Researcher: Which surface of the target does this antibody Fv cover?

Modeller: In the models, it covers a patch made mostly of loops on a cupin type-2 domain-containing protein from Enterobacterales, where charged side chains lie beside aromatic and aliphatic ones. All structures and outcomes here are computed predictions, and none is confirmed by experiment.

Researcher: The target sequence is: MSQMTALRKVKNLKQEFDLIKEVWSPKVITQTNEYKIIILLADGDFIWHTHKDEDKVFMVIEGELRIDFKDDHVIIKQGEFFVVPKGEESKPSSKELTKLLLIEPIVTNSGQ

The starting design is: VH: QITLKESGPTLVKPTQTLTLTCTVSGFSLSYRSVHWIRQPPGKALEWLGVIYYKNEKDYNAAFMSRLTITKDNSKNQVVLTMNNMDPVDTATYYCARSYGGVSGFPYWGQGTLVTVSS VL: DIQMTQSPSSLSASVGDRVTITCKASQDISTKLAWYQQKPGKAPKLLIYDASLLYTGVPDRFSGSGYGTDFTFTISSLQPEDIATYFCQQYKSLPLTFGQGTKLEIK

This is the structural model for those sequences.
Amino acid sequence: MSQMTALRKVKNLKQEFDLIKEVWSPKVITQTNEYKIIILLADGDFIWHTHKDEDKVFMVIEGELRIDFKDDHVIIKQGEFFVVPKGEESKPSSKELTKLLLIEPIVTNSGQ
Amino acid sequence: QITLKESGPTLVKPTQTLTLTCTVSGFSLSYRSVHWIRQPPGKALEWLGVIYYKNEKDYNAAFMSRLTITKDNSKNQVVLTMNNMDPVDTATYYCARSYGGVSGFPYWGQGTLVTVSS
Amino acid sequence: DIQMTQSPSSLSASVGDRVTITCKASQDISTKLAWYQQKPGKAPKLLIYDASLLYTGVPDRFSGSGYGTDFTFTISSLQPEDIATYFCQQYKSLPLTFGQGTKLEIK
């Protein structure tokens, strides 16, 4: 099937990160059945934010990410990952440019 | 504390070139993009363009033929150049910063009024 | 280009009133909409982003809602310091575009 053939294309993360023009700007690099694979460049503080509909996997490809919660924090080092639960307010930050890979479900709002 | 400040001439004659400088503090131009936005008196804000941290640029098509945005990361400066000024270009000019595509503009310079008249 | 149309153009209300301003996009912008307050001679101040999220330090009497093309900004109980022009801005696609503004006055 042509759809299955298209899904066999190898993705190179280094090449995909090189296309990002803006820090804190998510880029979907591929989708599976019900999940998207997203890359993101982090630098400095982001804002306090809540992901109401979905858990998010944060994986550090290069660098180090801090995620603050209201009364706690985590540090995610290169090669590590962490799941931010839906509904939990958090603030990601990094001291230097950090390359992230995110995995999250596909969420649609098309009339449902 | 993140700040942006516009500087340059406040009076320009028609046909002349406007050059404005945005000086930034509290963040690095090596990792952040800066936008230029203007507001004619009593009218809506108009987005002019952006220079991305990798030095790529996007311009509003309405202005792109006479608009150039450049930067110098070591001086913390972003420069707007607009050729062939006309009285309709009289406006307050702002530089601004966002959190990429996930927010509007939380950080604005104070703005500088540029009057174009003979 | 995505046009942003606000209603009303101007509005008078009393202290304590509920104030509602609407913004309509000419194309689907999902939730990529911000609301600003601008006082004379001052730069815009971000109030709401992502259609409904309150920016840090903004009083909770301000709120926003909407998805797609129709968006609403509300002040639940108008205060004297809320005299300003309010406008929306889409950031779904370039060029970034702004509403023409709603001038809010106190009766």

HC and LC mark the binder's heavy and light chains, each numbered sequentially. The first trial is HC V102I, in CDR-H3. What does it do?

Modeller: The starting design has no reliable placement on the target, so HC Val102 has no contacts to assign. The variant ranks lower. It cannot be placed either, which leaves the cost of the extra methylene unexplained. The start remains the template, the best design so far on which each trial builds.

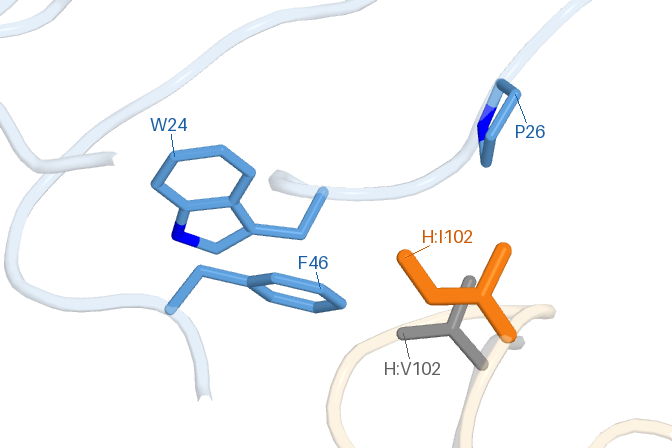
HC V102I is shown near target Trp24, Pro26 and Phe46, with the old side chain gray, the new one orange and target residues blue. Here and below, any dashes link polar atoms that lie close in one sampled model; the description keeps to bonds found in a majority of the models.

Researcher: What about HC Y53I in CDR-H2 together with LC L53Y in CDR-L2?

Modeller: Neither old residue has a dependable contact. The pair is predicted to bind more tightly and becomes the template. A definite pose now appears: HC Ile53 rests against target Lys21, their backbones sharing a hydrogen bond, while LC Tyr53 lies against target Thr50 and Lys52 and hydrogen-bonds to the Thr50 backbone. Holding two separate loops may settle the orientation, though this trial cannot divide the credit.

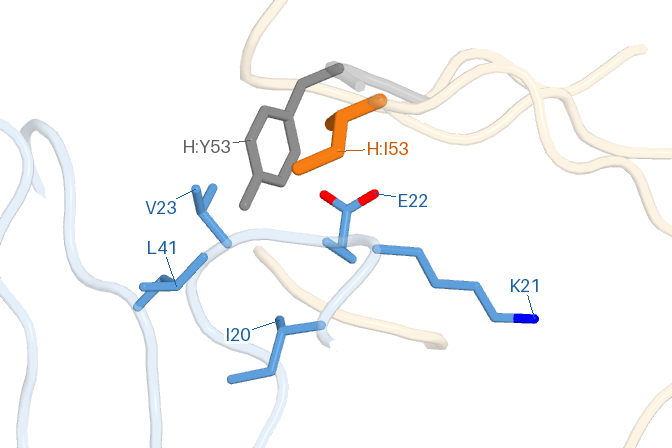
HC Y53I is shown with target Ile20, Lys21, Glu22, Val23 and Leu41.

Researcher: How does HC S103Y fare in CDR-H3?

Modeller: HC Ser103 makes no consistent contact with the target. The variant ranks about level, so the template stays. The tyrosine reaches target Phe46 and Ile47, and LC Tyr53 adds contacts with target Trp48 and Thr50, but HC Lys54 loses its hydrogen bond to the backbone of target Asp18. The gains and the loss may offset each other.

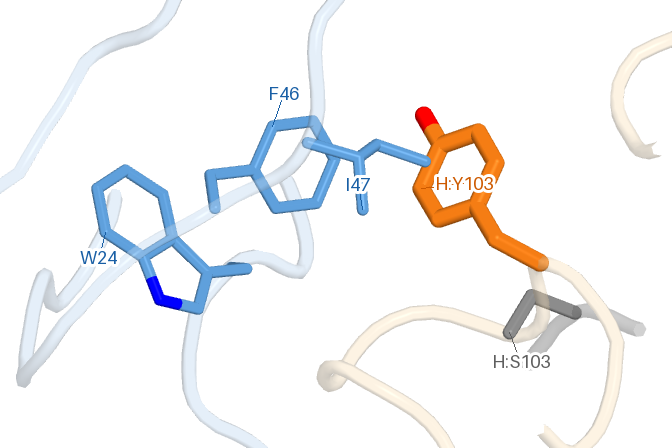
HC S103Y is shown with target Trp24, Phe46 and Ile47.

Researcher: And HC I53V?

Modeller: HC Ile53 has both packing and a backbone hydrogen bond with target Lys21. With valine, the design is predicted to bind far more weakly, and isoleucine stays. No trustworthy pose remains. Valine offers the same backbone groups and is also beta-branched, so isoleucine's extra carbon probably supplies packing that supports the backbone pairing.

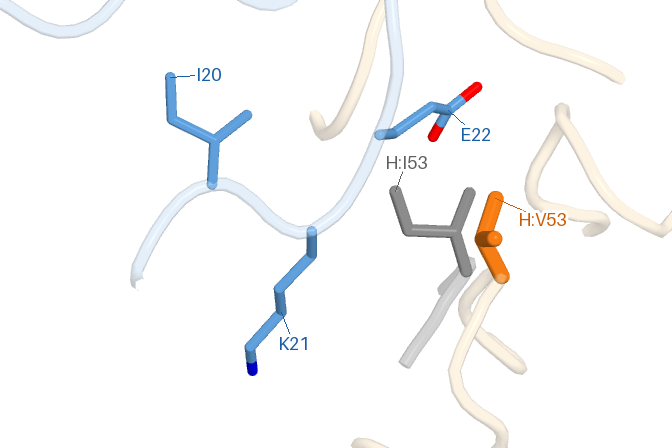
HC I53V is shown beside target Ile20, Lys21 and Glu22.

Researcher: What happens next door in CDR-H2, with HC Y52L?

Modeller: HC Tyr52 lies against target Lys21. Leucine is predicted to destabilize the complex greatly and is not kept. The binder's position becomes uncertain. A flat ring can support lysine's long hydrocarbon stem and attract its charge, and a branched aliphatic group may be a poor substitute.

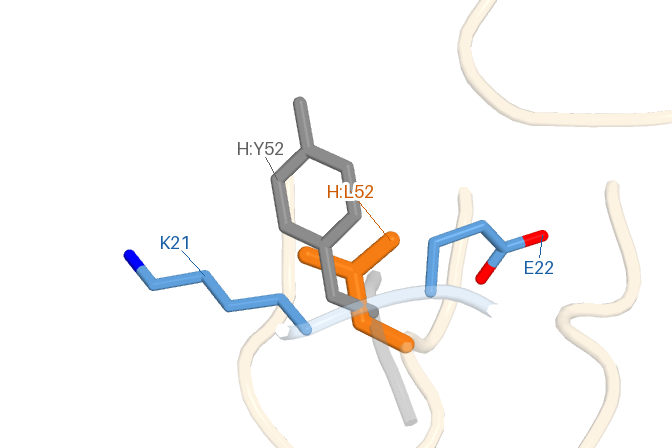
HC Y52L is shown with target Lys21 and Glu22.

Researcher: What about HC Y52W?

Modeller: This replaces the same tyrosine on target Lys21. The ranking is essentially unchanged, and the template keeps tyrosine. Tryptophan preserves that contact and also meets target Glu22. An aromatic face seems to be what counts, with no evident reward for a larger one.

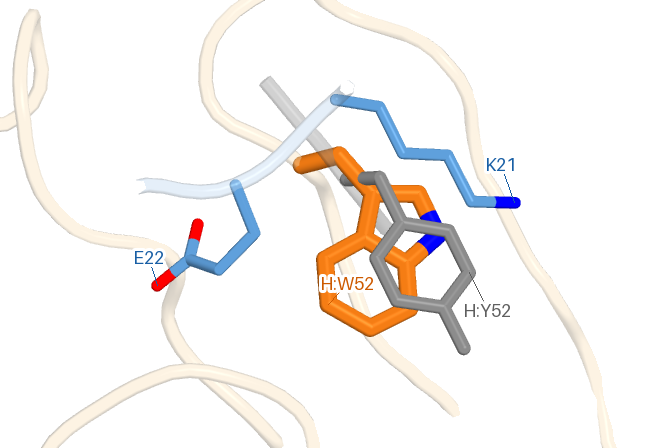
HC Y52W is shown with target Lys21 and Glu22.

Researcher: And HC Y52E?

Modeller: Here an acid takes the place of the ring touching target Lys21. It is expected to hurt badly, so the template stands. The model no longer settles on a pose. Glutamate could in principle pair with lysine, but opposite charge apparently cannot make up for the lost aromatic surface, and nearby target Glu22 may repel it.

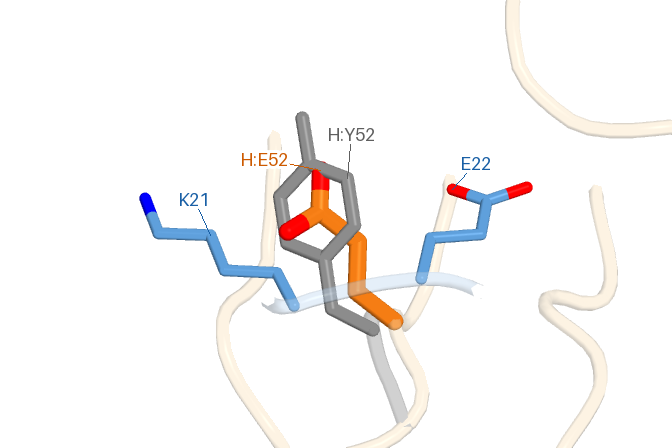
HC Y52E is shown with target Lys21 and Glu22.

Researcher: What does LC S30Y do in CDR-L1?

Modeller: LC Ser30 has no regular partner on the target. The replacement is expected neither to help nor to hurt, and is not carried forward. The tyrosine only grazes target Ser110 and Gly111. LC Tyr53 gains contacts with target Thr50 and Glu89, while HC Lys54 loses its hydrogen bond to target Asp18 and HC Asp58 its salt bridge to target Lys21. This looks like a peripheral position where bulk merely reshuffles contacts.

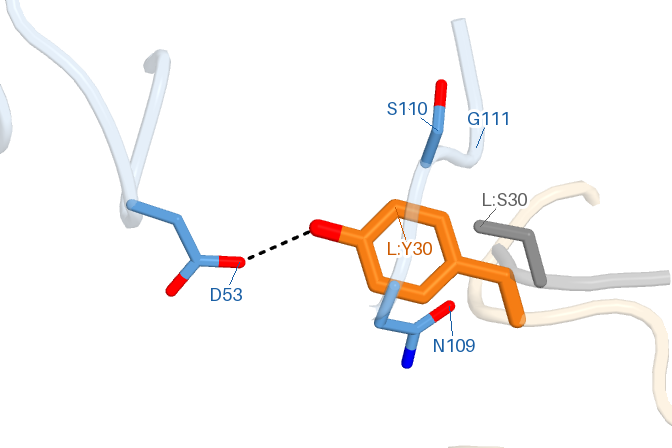
LC S30Y is shown near target Asp53, Asn109, Ser110 and Gly111.

Researcher: How does LC Y53Q compare with the template?

Modeller: LC Tyr53 touches target Thr50 and Lys52 and hydrogen-bonds to the Thr50 backbone. Glutamine ranks lower and is set aside. Its complex is too uncertain to read contacts from. Since glutamine can also form hydrogen bonds, the ring's packing or rigid reach may be what is missing.

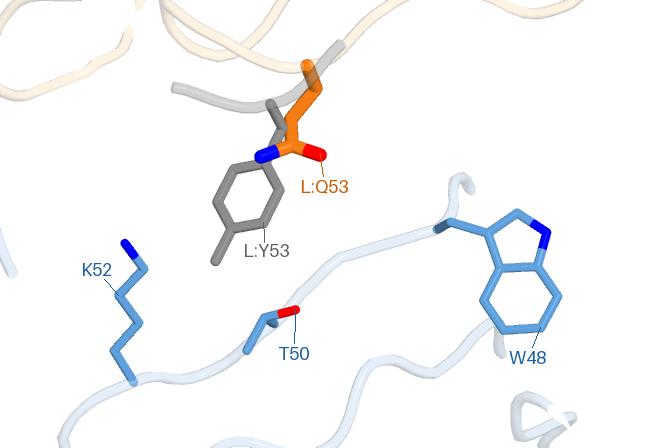
LC Y53Q is shown with target Trp48, Thr50 and Lys52.

Researcher: And LC Y53S?

Modeller: Again the tyrosine against target Thr50 and Lys52 is removed. This design is predicted to bind more weakly, so tyrosine stays. It too lacks a clear pose. Serine retains a hydroxyl but holds it close to the backbone, probably too far from the target and with little surface for packing.

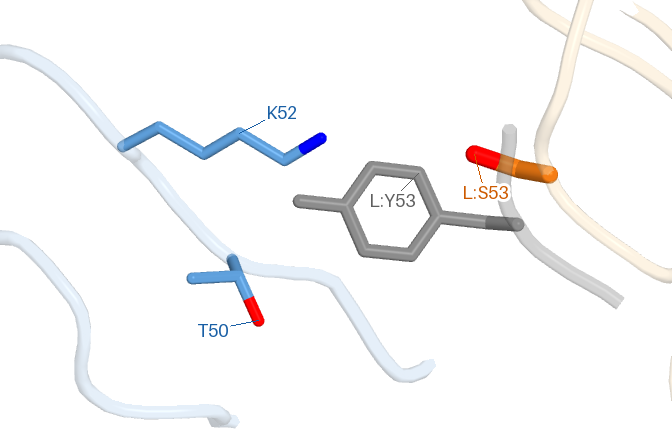
LC Y53S is shown with target Thr50 and Lys52.

Researcher: Back in CDR-H2, what comes of HC Y52D?

Modeller: The template's HC Tyr52 still rests on target Lys21. Aspartate ranks far lower and is dropped. The binder cannot be placed reliably. Leucine and both acids fare poorly here while tryptophan is tolerated, so loss of the ring is the simplest shared explanation.

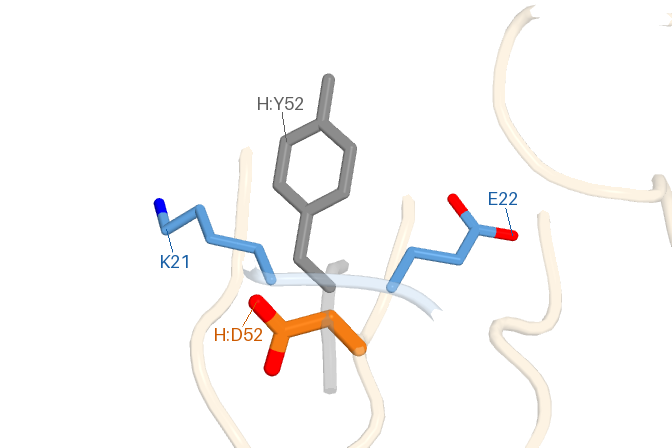
HC Y52D is shown with target Lys21 and Glu22.

Researcher: What about HC Y99A with HC G101Q, both in CDR-H3?

Modeller: HC Tyr99 covers target Phe46 and Ile47, and HC Gly101 forms a main-chain hydrogen bond with target Val23. Together the replacements are predicted to destabilize the complex severely, and neither is kept. No dependable arrangement emerges. Alanine gives up a broad hydrophobic surface, and glutamine may crowd a close backbone approach. Either or both could be responsible.

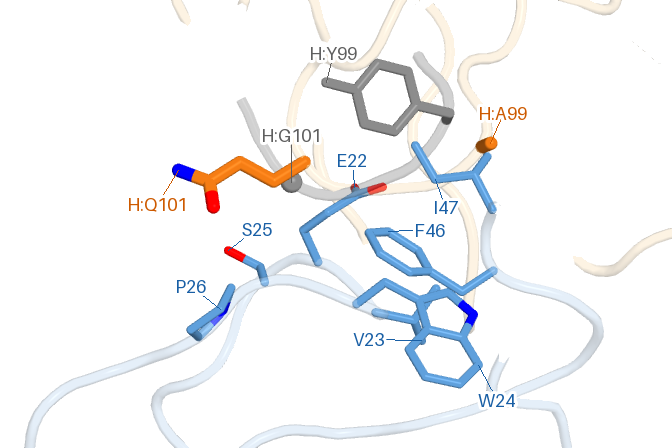
HC Y99A and G101Q are shown with target Glu22 through Pro26, Phe46 and Ile47.

Researcher: Further along that loop, what does HC G104I do?

Modeller: HC Gly104 has no lasting contact with the target. Isoleucine is predicted to stabilize the complex and joins the template. It meets target Ile47, HC Val102 now nestles against target Phe46 and Ile47, and HC Gly101 adds a backbone hydrogen bond with target Trp24. LC Tyr53 gives up its packing on target Thr50 and its bond to that backbone. A better seating of CDR-H3 on the hydrophobic patch plausibly outweighs those losses.

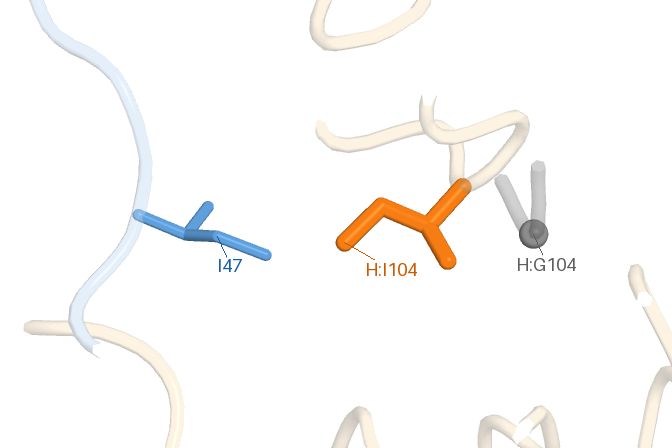
HC G104I is shown beside target Ile47.

Researcher: How does HC S103Y behave on this template?

Modeller: HC Ser103 still lacks a steady partner. The ranking again hardly moves, and serine stays. This time the tyrosine just brushes target Glu22, and HC Val102 loses contact with target Ile47. With no gain on either template, the position seems to have little use for a ring.

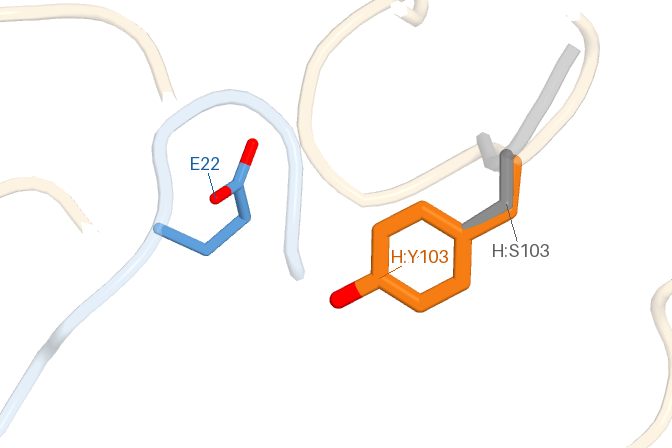
HC S103Y is shown beside target Glu22.

Researcher: What about combining HC Y52L with LC Y53F?

Modeller: HC Tyr52 now touches target Lys21 and Glu22, while LC Tyr53 lies against target Trp48, His49 and Glu89 and hydrogen-bonds to target Thr50. The combination is predicted to bind much more weakly, so both tyrosines stay. Its pose is unresolved. HC Y52L alone carries a large penalty on the earlier template and could explain this one, so the value of the LC hydroxyl remains open.

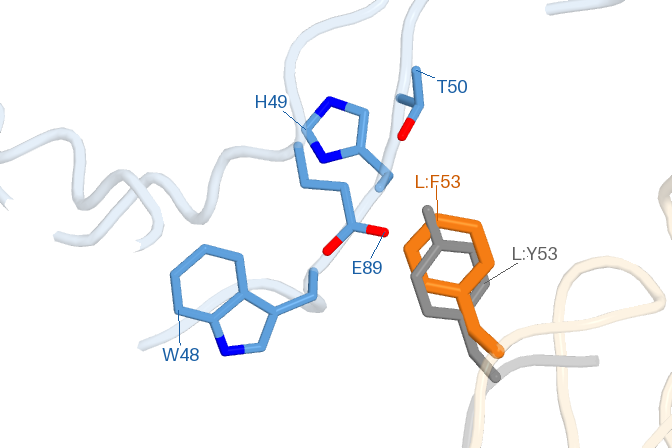
LC Y53F is shown with target Trp48, His49, Thr50 and Glu89.

Researcher: And HC S98P, near the start of CDR-H3?

Modeller: HC Ser98 makes only glancing contact with target Glu22. Proline is expected to hurt and is not adopted. It keeps that faint contact, but HC Tyr99 comes off target Phe46 and HC Gly101 loses its backbone bond with target Trp24. Proline restricts the backbone and lacks an amide hydrogen, so it probably acts by reshaping the loop.

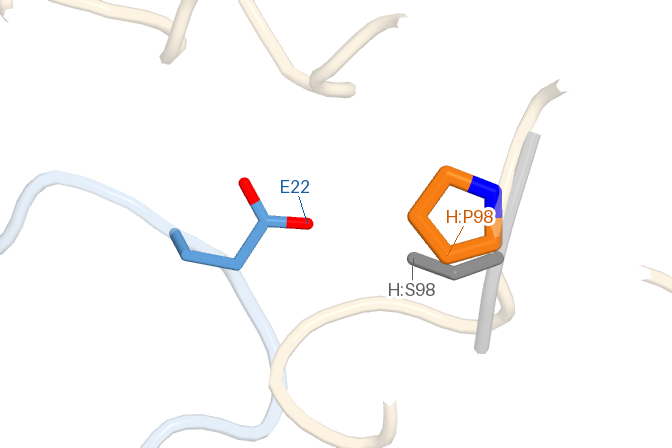
HC S98P is shown beside target Glu22.

Researcher: What does HC R32W do in CDR-H1?

Modeller: HC Arg32 sits against target Val23 and Asp43, forming a salt bridge with that aspartate and a hydrogen bond to its backbone. The variant is predicted to bind far more tightly and becomes the template. Tryptophan lies on target Val23 and Trp24 and still hydrogen-bonds to target Asp43. HC Tyr31 gains a backbone bond with target Val23, HC Ile53 reaches target Glu22, and HC Lys54 meets target Asp18. HC Glu56 loses its salt bridge to target Lys21, and HC Val102 its contact with target Ile47. The indole likely suits this mixed site because it covers nonpolar surface while retaining a hydrogen-bond donor, and exposed salt bridges often contribute little.

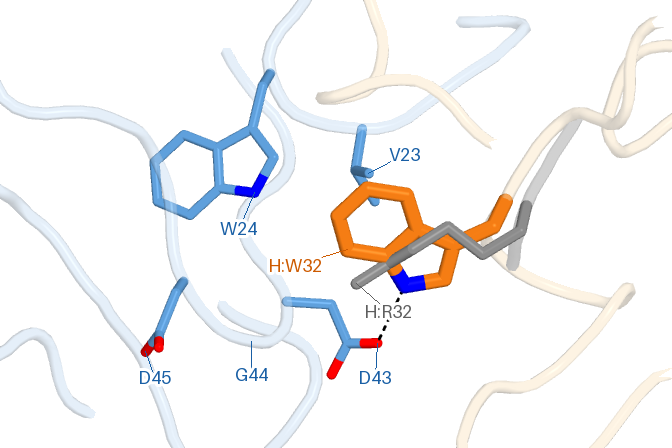
HC R32W is shown with target Val23, Trp24, Asp43, Gly44 and Asp45.

Researcher: What about HC G100L with HC G101A in CDR-H3?

Modeller: HC Gly100 skims target Glu22 and Val23, and HC Gly101 bonds backbone to backbone with target Val23 and Trp24. The pair ranks far lower, leaving the template as it is. The model finds no convincing placement. Added side chains may collide with the target or disfavor a turn that glycine allows, though the two effects cannot be separated.

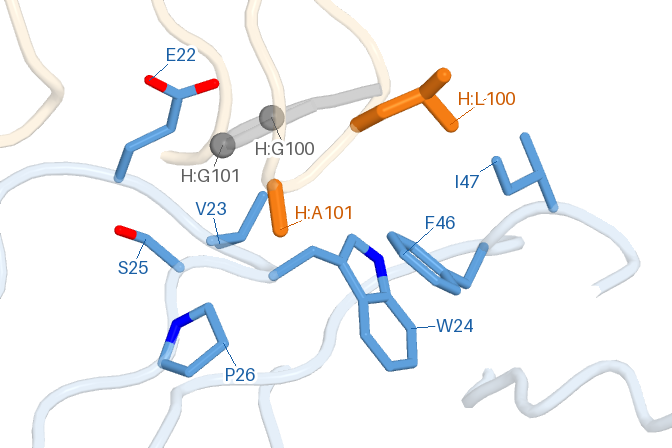
HC G100L and G101A are shown with target Glu22 through Pro26, Phe46 and Ile47.

Researcher: Which design is best overall?

Modeller: The one carrying HC R32W, HC Y53I, HC G104I and LC L53Y. It ranks far higher than the start, and its interface is predicted with confidence.

Its sequence is: VH: QITLKESGPTLVKPTQTLTLTCTVSGFSLSYWSVHWIRQPPGKALEWLGVIYIKNEKDYNAAFMSRLTITKDNSKNQVVLTMNNMDPVDTATYYCARSYGGVSIFPYWGQGTLVTVSS VL: DIQMTQSPSSLSASVGDRVTITCKASQDISTKLAWYQQKPGKAPKLLIYDASYLYTGVPDRFSGSGYGTDFTFTISSLQPEDIATYFCQQYKSLPLTFGQGTKLEIK

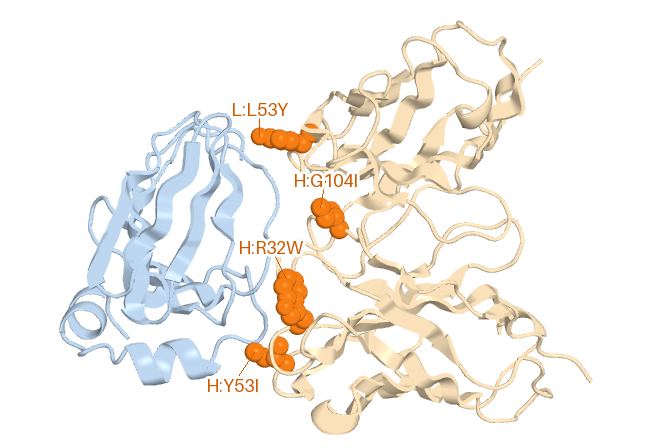
The whole final complex is shown with the target pale blue, the binder pale orange and the side chains that differ from the start as orange spheres.

Researcher: So what does this target want from a binder?

Modeller: The predictions favor backbone pairing along the target loop from Lys21 to Trp24, supplied by HC Tyr31, Ile53 and Gly101 and surrounded by close packing. They favor tryptophan at HC 32, spanning target Val23, Trp24 and Asp43, an aromatic ring at HC 52 against target Lys21, and isoleucine over valine at HC 53.

On the target loop around Phe46 and Ile47, they favor hydrophobic cover from HC Tyr99, HC Val102 and the framework residue LC Tyr49, with LC Tyr53 against target Trp48, His49 and Glu89. Isoleucine is preferred to glycine at HC 104, although it is not among the final design's direct contacts and may work by shaping CDR-H3.

They argue against leucine or acids at HC 52, glutamine or serine at LC 53, proline at HC 98, and the paired replacements that disturb HC Tyr99, Gly100 and Gly101. Tyrosine at HC 103 or LC 30 brings no predicted gain, so an added contact alone is not enough.